# Reshaping a minibinder for the carboxysome shell protein CcmK2

The target, CcmK2 from Synechocystis sp.: SIAVGMIETRGFPAVVEAADSMVKAARVTLVGYEKIGSGRVTVIVRGDVSEVQASVSAGIEAANRVNGGEVLSTHIIARPHENLEYVLPIRYTEEVEQFRTY

The starting 72-residue binder: MSKQELKNIVLKVSSGEMSLSEGEAIAEKLQEEGDDPQAVMILKFGVKGLRLSPEEKEMIKDYILYKVEEYQ

Structure prediction before any mutation:
Amino acid sequence: SIAVGMIETRGFPAVVEAADSMVKAARVTLVGYEKIGSGRVTVIVRGDVSEVQASVSAGIEAANRVNGGEVLSTHIIARPHENLEYVLPIRYTEEVEQFRTY
Amino acid sequence: MSKQELKNIVLKVSSGEMSLSEGEAIAEKLQEEGDDPQAVMILKFGVKGLRLSPEEKEMIKDYILYKVEEYQ
């Protein structure tokens, strides 16, 4: 089974430290990141649900240790709905909608 | 992948000597091999960060090079 974990931070340094810790702490695959232009950056990982849970926990701690870093949101989807996988790799054009056309 | 190889790729992409698509291809190949998640992280953030944030380009480069020095 493949779960999804996401951490959104304010600023690039915090998300890089989160990503670094996430991939070191657990067997997860870094599938990407998104910058939305408001200083918000989200890192996305996939793996077994227990690995994603450990990964996100470690990522939160790492992001919070960054001076000026802020974790804005986190999300774990243990059993992603099939339509969600089409949405997750998509980046919004110009920060407007949940979806963009492929 | 060695620290020096990783540093060279980051610098070449940053300078324009290596295209962003070439840098992305290296990161994707490493990810398919599955053995080096830190290098994949550094390249994905470095290459795509340089594409997505022109106004933060210098800070992104400097931070990614710092992570390269921690690699291994």
């Amino acid at each position: 089974s493949i779960a999804v974990g996401m951490i959104e931070t304010r600023g690039f340094p915090a998300v890089v430290e989160a990503a670094d810790s996430m991939v070191k702490a657990a067997r997860v695959t870094l599938v990407g990141y998104e910058k939305i232009g408001s200083g918000r950056v989200t890192v996305i990982v996939r793996g077994d649900v227990s690995e994603v849970q450990a990964s996100v926990s470690a990522g939160i701690e790492a992001a919070n240790r960054v001076n000026g870093g802020e974790v804005l949101s986190t999300h774990i989807i243990a059993r992603p709905h099939e339509n969600l996988e089409y949405v997750l790799p998509i980046r919004y054009t110009e920060e407007v909608e949940q979806f963009r056309t492929y | 992948m060695s620290k020096q190889e990783l540093k060279n790729i980051v610098l070449k992409v940053s300078s324009g000597e290596m295209s962003l698509s070439e840098g992305e291809a290296i990161a994707e190949k490493l990810q398919e091999e599955g053995d080096d998640p830190q290098a994949v992280m550094i390249l994905k953030f470095g290459v795509k960060g340089l594409r997505l944030s022109p106004e933060e380009k210098e800070m992104i480069k400097d931070y990614i090079l710092y992570k390269v020095e921690e690699y291994q």

The site spans helix and strand. Target F12, V15, V16, A19, L30, Y33 and V43 form a hydrophobic patch around binder F45, flanked by target charges E17, D20 and K35. Binder helices 3 and 4 supply most contacts.

All structures and binding outcomes here are computed, not measured. Each candidate edits the incumbent, the best binder so far, and its edits carry forward only if it takes over.

## L52N+S53D

Q: L52 on helix 3 grazes target Y33, and loop residue S53 rests against target K35. What do an amide and an acid do here?

A: They bring a large predicted gain and a new incumbent. N52 brushes target Y33 and K35, and D53 contacts that lysine, although binder E56 loses its salt bridge to it. Negative charge may be better placed at 53.

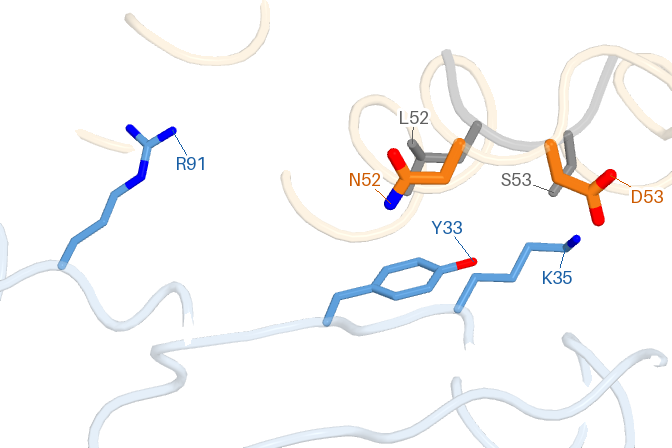
L52N+S53D, old side chains gray and new orange, with target Y33, K35 and R91 in blue. In every panel, a dashed line is a polar contact in that particular model; some don't hold up in repeat predictions, and the text doesn't count them.

## E28T+E32K

Q: Neither helix 2 glutamate steadily contacts the target. Does switching to threonine and lysine matter?

A: The ranking hardly moves. K32 reaches target T101 and T28 skims it, but these peripheral contacts apparently add little.

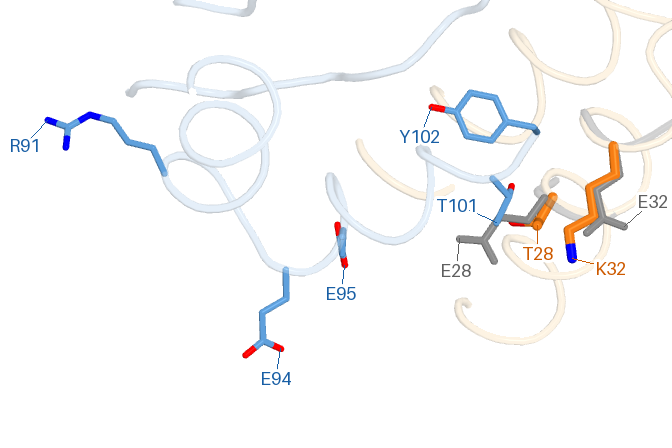
E28T+E32K with target E94, E95 and T101.

## Q38S+M59D+K67L

Q: Q38 touches target K24, M59 meets target F12, and K67 forms salt bridges with target E17 and D20. How do serine, aspartate and leucine compare?

A: Predicted affinity decreases sharply, and no reliable pose emerges. Leucine cannot pair with the target's acids, a plausible cause, though the edits are not separated.

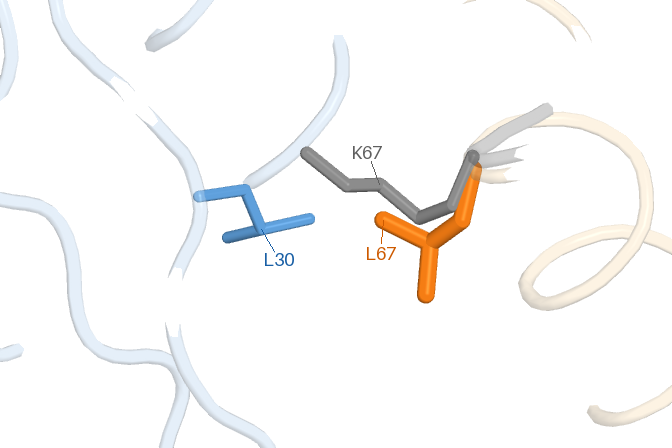
K67L with target L30, the old binder overlaid on the new pose.

## I60W+Y63S

Q: On helix 4, I60 touches target F12, while Y63 covers target F12, P13 and V16 and hydrogen-bonds to target E17. What if one grows and the other shrinks?

A: The candidate ranks far worse and cannot be placed with confidence. Losing the tyrosine ring, crowding by tryptophan, or both may be responsible.

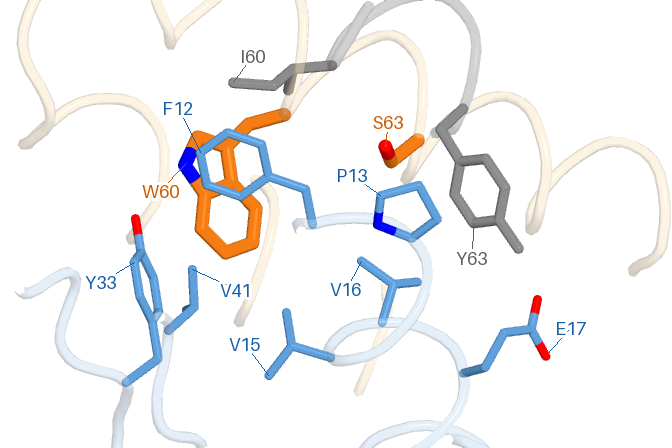
I60W+Y63S with target F12, P13, V16 and E17.

## S14V+G46L+M59E

Q: S14 on helix 1 and G46 on helix 3 lack steady target contacts; M59 lies against target F12. What follows from two hydrophobic side chains and an acid?

A: A slight predicted gain makes this the incumbent. V14 and L46 stay off the target, and E59 only grazes target F12 and P13, so contacts leave the gain unexplained.

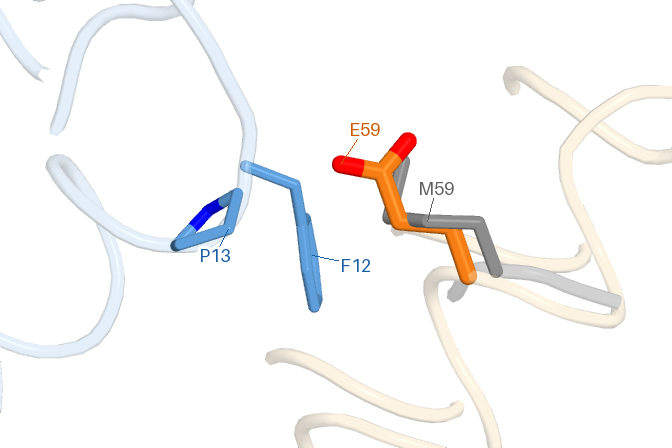
M59E with target F12 and P13.

## E24V+Y63S

Q: E24 on helix 2 has no steady partner, whereas Y63 lies across the target's helix. How do valine and serine fare?

A: The predicted loss is large, and the pose uncertain. Y63S now features in two such losses, suggesting that serine is too small to cover this surface.

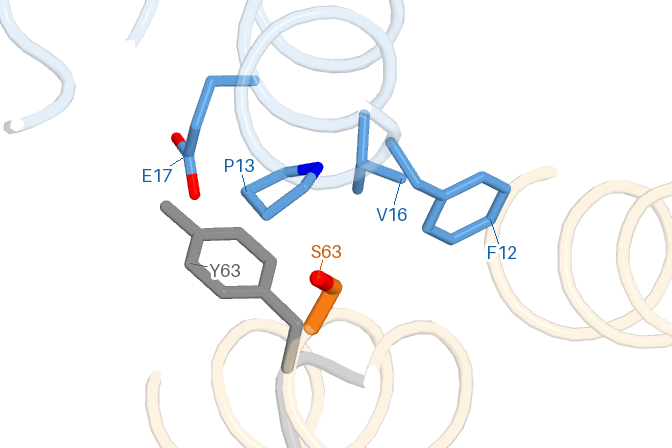
Y63S with target F12, P13, V16 and E17.

## Y63F+I64V

Q: Y63 hydrogen-bonds to target E17, and I64 touches target F12. What happens when they shed a hydroxyl and a carbon, respectively?

A: This is a far poorer predicted binder, without a dependable pose. Even conservative edits can matter: the missing hydrogen bond or looser packing could explain it.

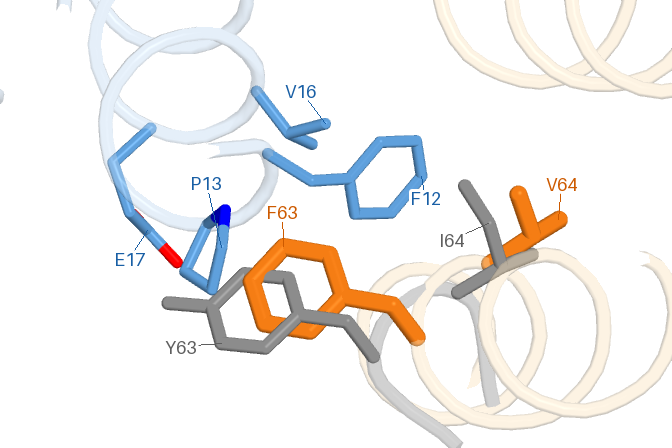
Y63F+I64V with target F12, P13, V16 and E17.

## K44M+E59F

Q: K44 on helix 3 leans on target L30, and E59 on helix 4 skims target F12 and P13. What if both become hydrophobic?

A: Predicted affinity increases slightly, and both edits are kept. M44 retains target L30, while F59 settles against target P13. Nonpolar side chains plausibly suit these partners, though neither edit can claim the credit.

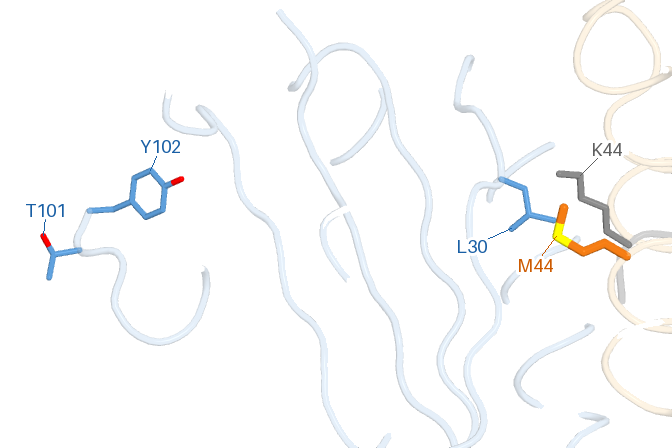
K44M with target L30, T101 and Y102.

## K48L+D53H

Q: K48 on helix 3 lies against target Y33, and D53 now forms a salt bridge with target K35. What comes of leucine and histidine?

A: A large predicted loss. Both keep their neighbours, but the bridge disappears and binder F45 loses target L30 and Y33. Lost charge pairing and disturbed central packing probably contribute.

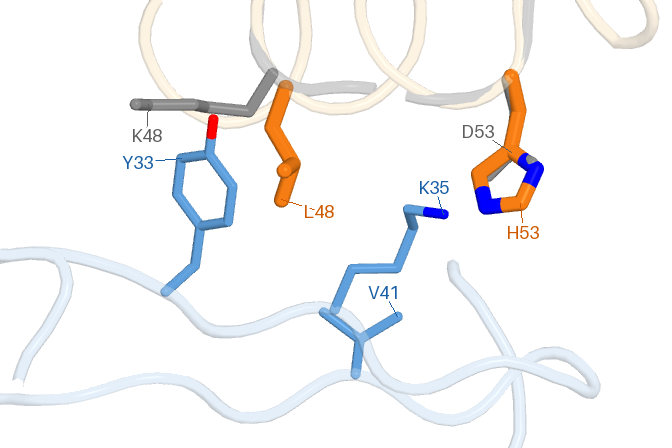
K48L+D53H with target Y33 and K35, the old binder overlaid on the new pose.

## D53E+I60W

Q: D53 pairs with target K35, and I60 meets target F12. What does enlarging both do?

A: It is expected to reduce affinity greatly. E53 preserves the salt bridge and W60 adds target V16, but binder F45 loses target F12, L30 and V43. The added bulk may lever F45 out of its patch.

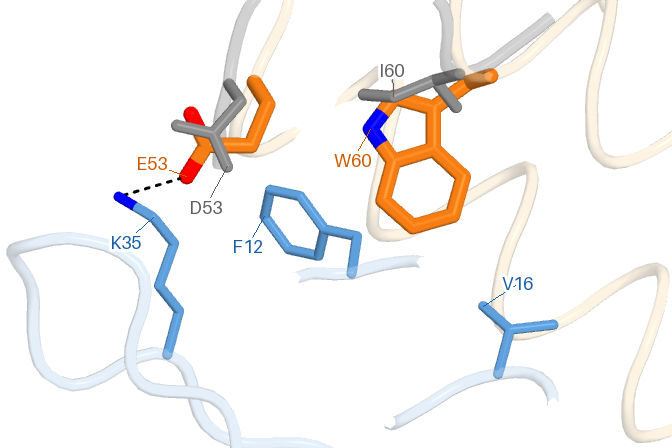
D53E+I60W with target F12, V16 and K35.

## N52W+F59D

Q: N52 touches target K35, and F59 rests on target P13. How do tryptophan and aspartate rank?

A: Far worse. W52 reaches target E97 and R100, but D59 has no steady contact, binder Y63 loses target F12, and binder E24 and E28 approach target E94. Weaker helix 4 packing and charge repulsion may outweigh the additions.

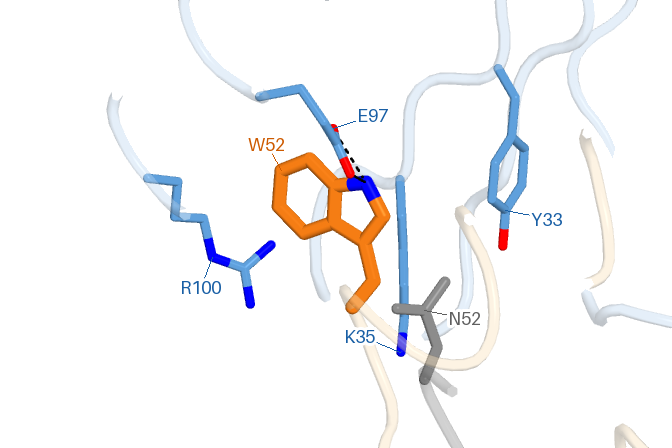
N52W with target Y33, K35, E97 and R100.

## Q31K+F59E

Q: Q31 on helix 2 touches target T29 and hydrogen-bonds to the backbone of target L30; F59 meets target P13. What if both become charged?

A: Predicted affinity is essentially unchanged. K31 keeps target T29 without the hydrogen bond, and E59 brushes target F12 and P13. Both positions seem tolerant.

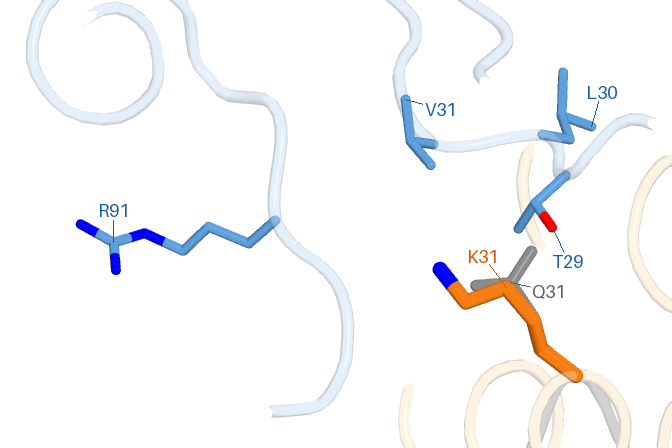
Q31K with target T29, L30 and V31.

## D53S+Y63H

Q: D53 bridges to target K35, and Y63 hydrogen-bonds to target E17. How do smaller polar residues compare?

A: The candidate ranks worse. S53 hydrogen-bonds to the lysine and H63 keeps most of tyrosine's contacts, but the salt bridge is gone. That loss or the smaller ring may be the cost.

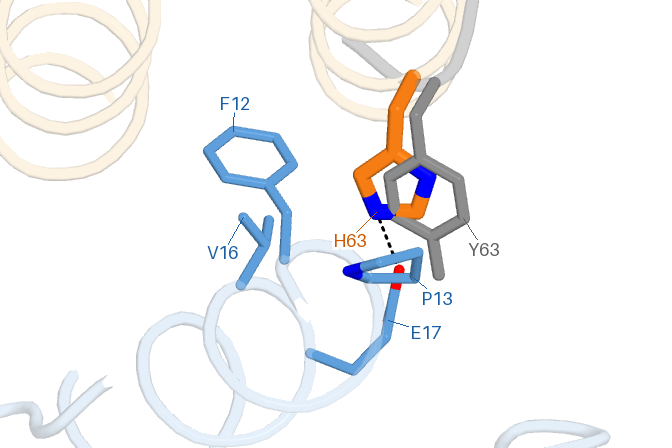
Y63H with target F12, P13, V16 and E17.

## Q31K+P37A+F59E

Q: Q31 contacts target T29 and L30, P37 on helix 3 touches target V23, and F59 meets target P13. What do lysine, alanine and glutamate change?

A: Little, in predicted affinity. K31 hydrogen-bonds to target Y92, while A37 and E59 keep the old partners. Proline seems dispensable for this small contact.

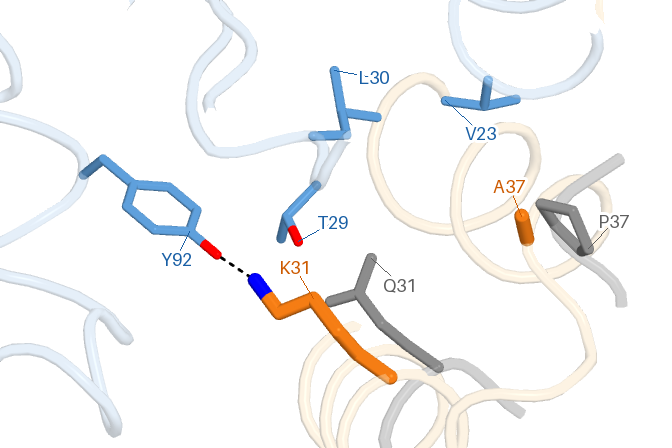
Q31K+P37A with target V23, T29, L30 and Y92.

## Q31N+K48W

Q: Q31 hydrogen-bonds to the backbone of target L30, and K48 touches target Y33. What about a shorter amide and a broad ring?

A: They are expected to enhance affinity, and this becomes the incumbent. N31 keeps the hydrogen bond, while W48 spreads over target L30, V31, G32 and Y33. Glycine leaves room for a flat ring against the strand, a likely benefit, though K48W is not tested alone.

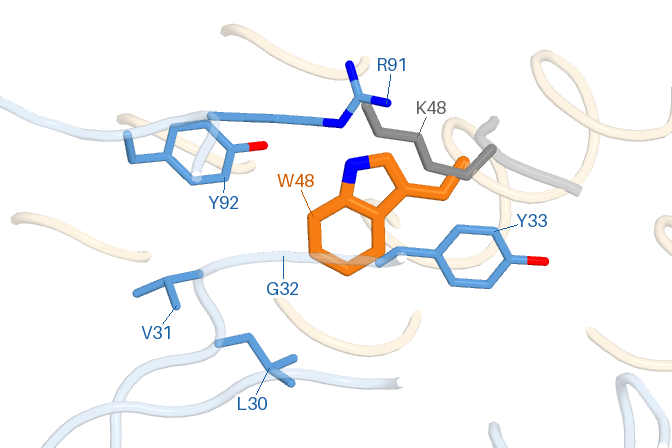
K48W with target L30, V31, G32 and Y33.

## E28A+E70Y

Q: E28 has no steady partner, and E70 on helix 4 sits near the like-charged target D20. What does replacing both acids do?

A: It probably ranks worse. Y70 makes no steady contact, while A28 meets target E95, V96 and Q98. With an apparent repulsion removed, the contacts offer no clear explanation.

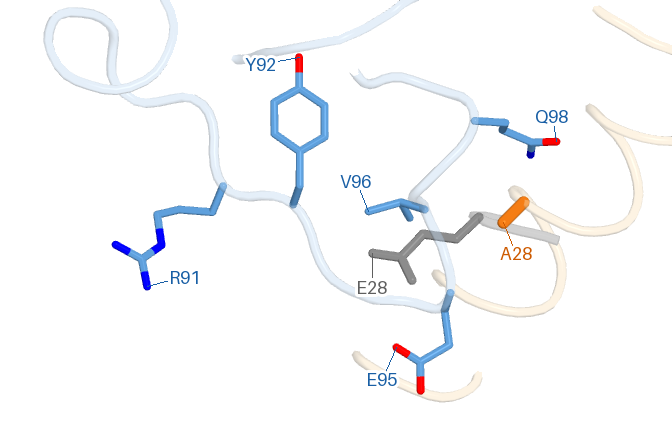
E28A with target E95, V96 and Q98.

## W48K+Y63H

Q: W48 covers the target strand from L30 to Y33, and Y63 covers target F12, P13 and V16. Where do lysine and histidine leave the design?

A: It is a far poorer predicted binder. K48 holds only target Y33; H63 still hydrogen-bonds to target E17 but loses target F12. Reduced aromatic coverage is the likely reason.

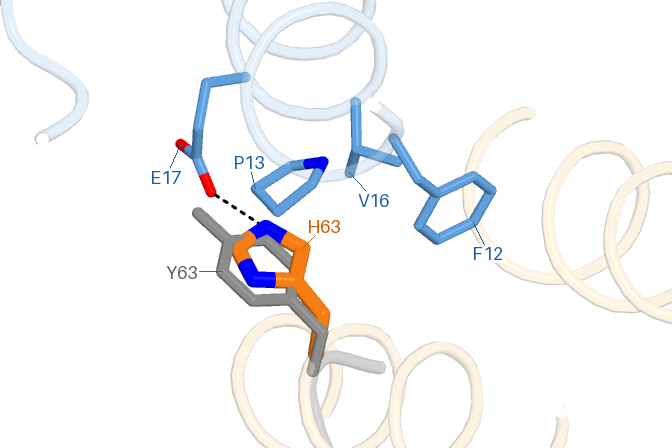
Y63H with target F12, P13, V16 and E17.

## N52E+D53L

Q: N52 touches target Y33 and K35, and D53 pairs with that lysine. What if the acid moves to 52 and leucine takes its place?

A: The ranking stays about level. E52 takes over the salt bridge and hydrogen-bonds to target Y33, while L53 meets target I36. Apparently either position can supply the charge.

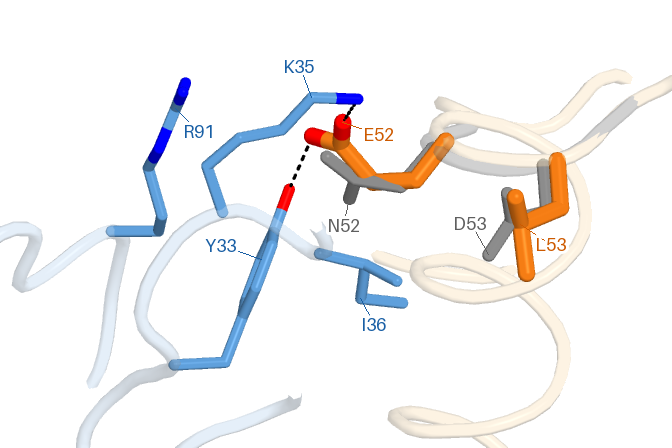
N52E+D53L with target Y33, K35 and I36.

## M41Y+R51W

Q: On helix 3, M41 nestles among target A19, D20 and L30, while R51 has no steady contact. How do aromatic rings fare?

A: Predicted affinity decreases steeply, and the pose is unresolved. Rigid tyrosine may not fit where flexible methionine does, though R51W could contribute.

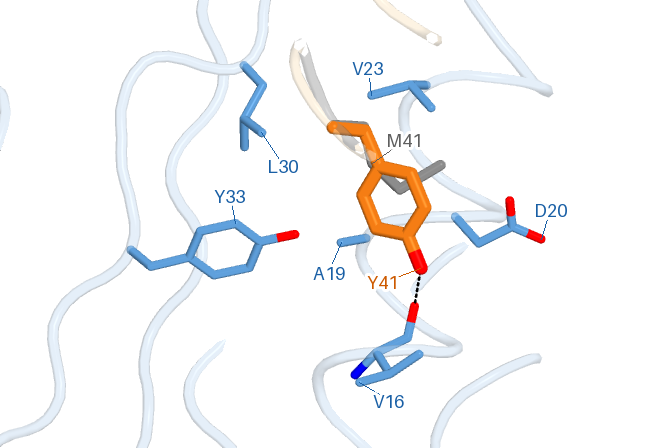
M41Y with target A19, D20 and L30, the old binder overlaid on the new pose.

## What the predictions favor

The best design combines S14V+Q31N+K44M+G46L+K48W+L52N+S53D+M59F and ranks far better than the start, with a confidently modelled interface.

Its sequence: MSKQELKNIVLKVVSGEMSLSEGEAIAEKLNEEGDDPQAVMILMFLVWGLRNDPEEKEFIKDYILYKVEEYQ

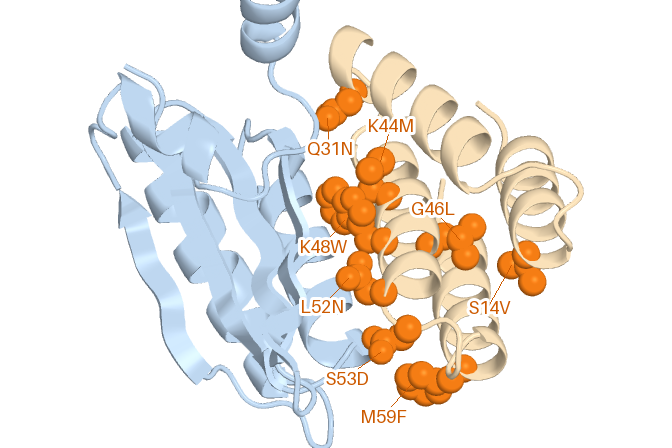
The final complex, target pale blue and binder pale orange, with side chains that differ from the start as orange spheres.

The predictions favor a closely fitted hydrophobic centre: binder F45, never edited, in the patch, flexible M41 beside it, I60 and I64 against target F12, and broad W48 along the strand. Tyrosine at binder position 63 offers both a ring for packing and a hydrogen bond to target E17.

At the rim they favor complementary charges, with binder K67 facing target E17 and D20, and an acid at binder position 52 or 53 facing target K35. Binder positions 31, 37 and 59 allow some variety. Judging from combined edits, the predictions disfavor replacing Y63, removing those charge pairs, or adding bulky rings at 41 or 60. Extra contacts with the target's C-terminal stretch bring no evident predicted gain.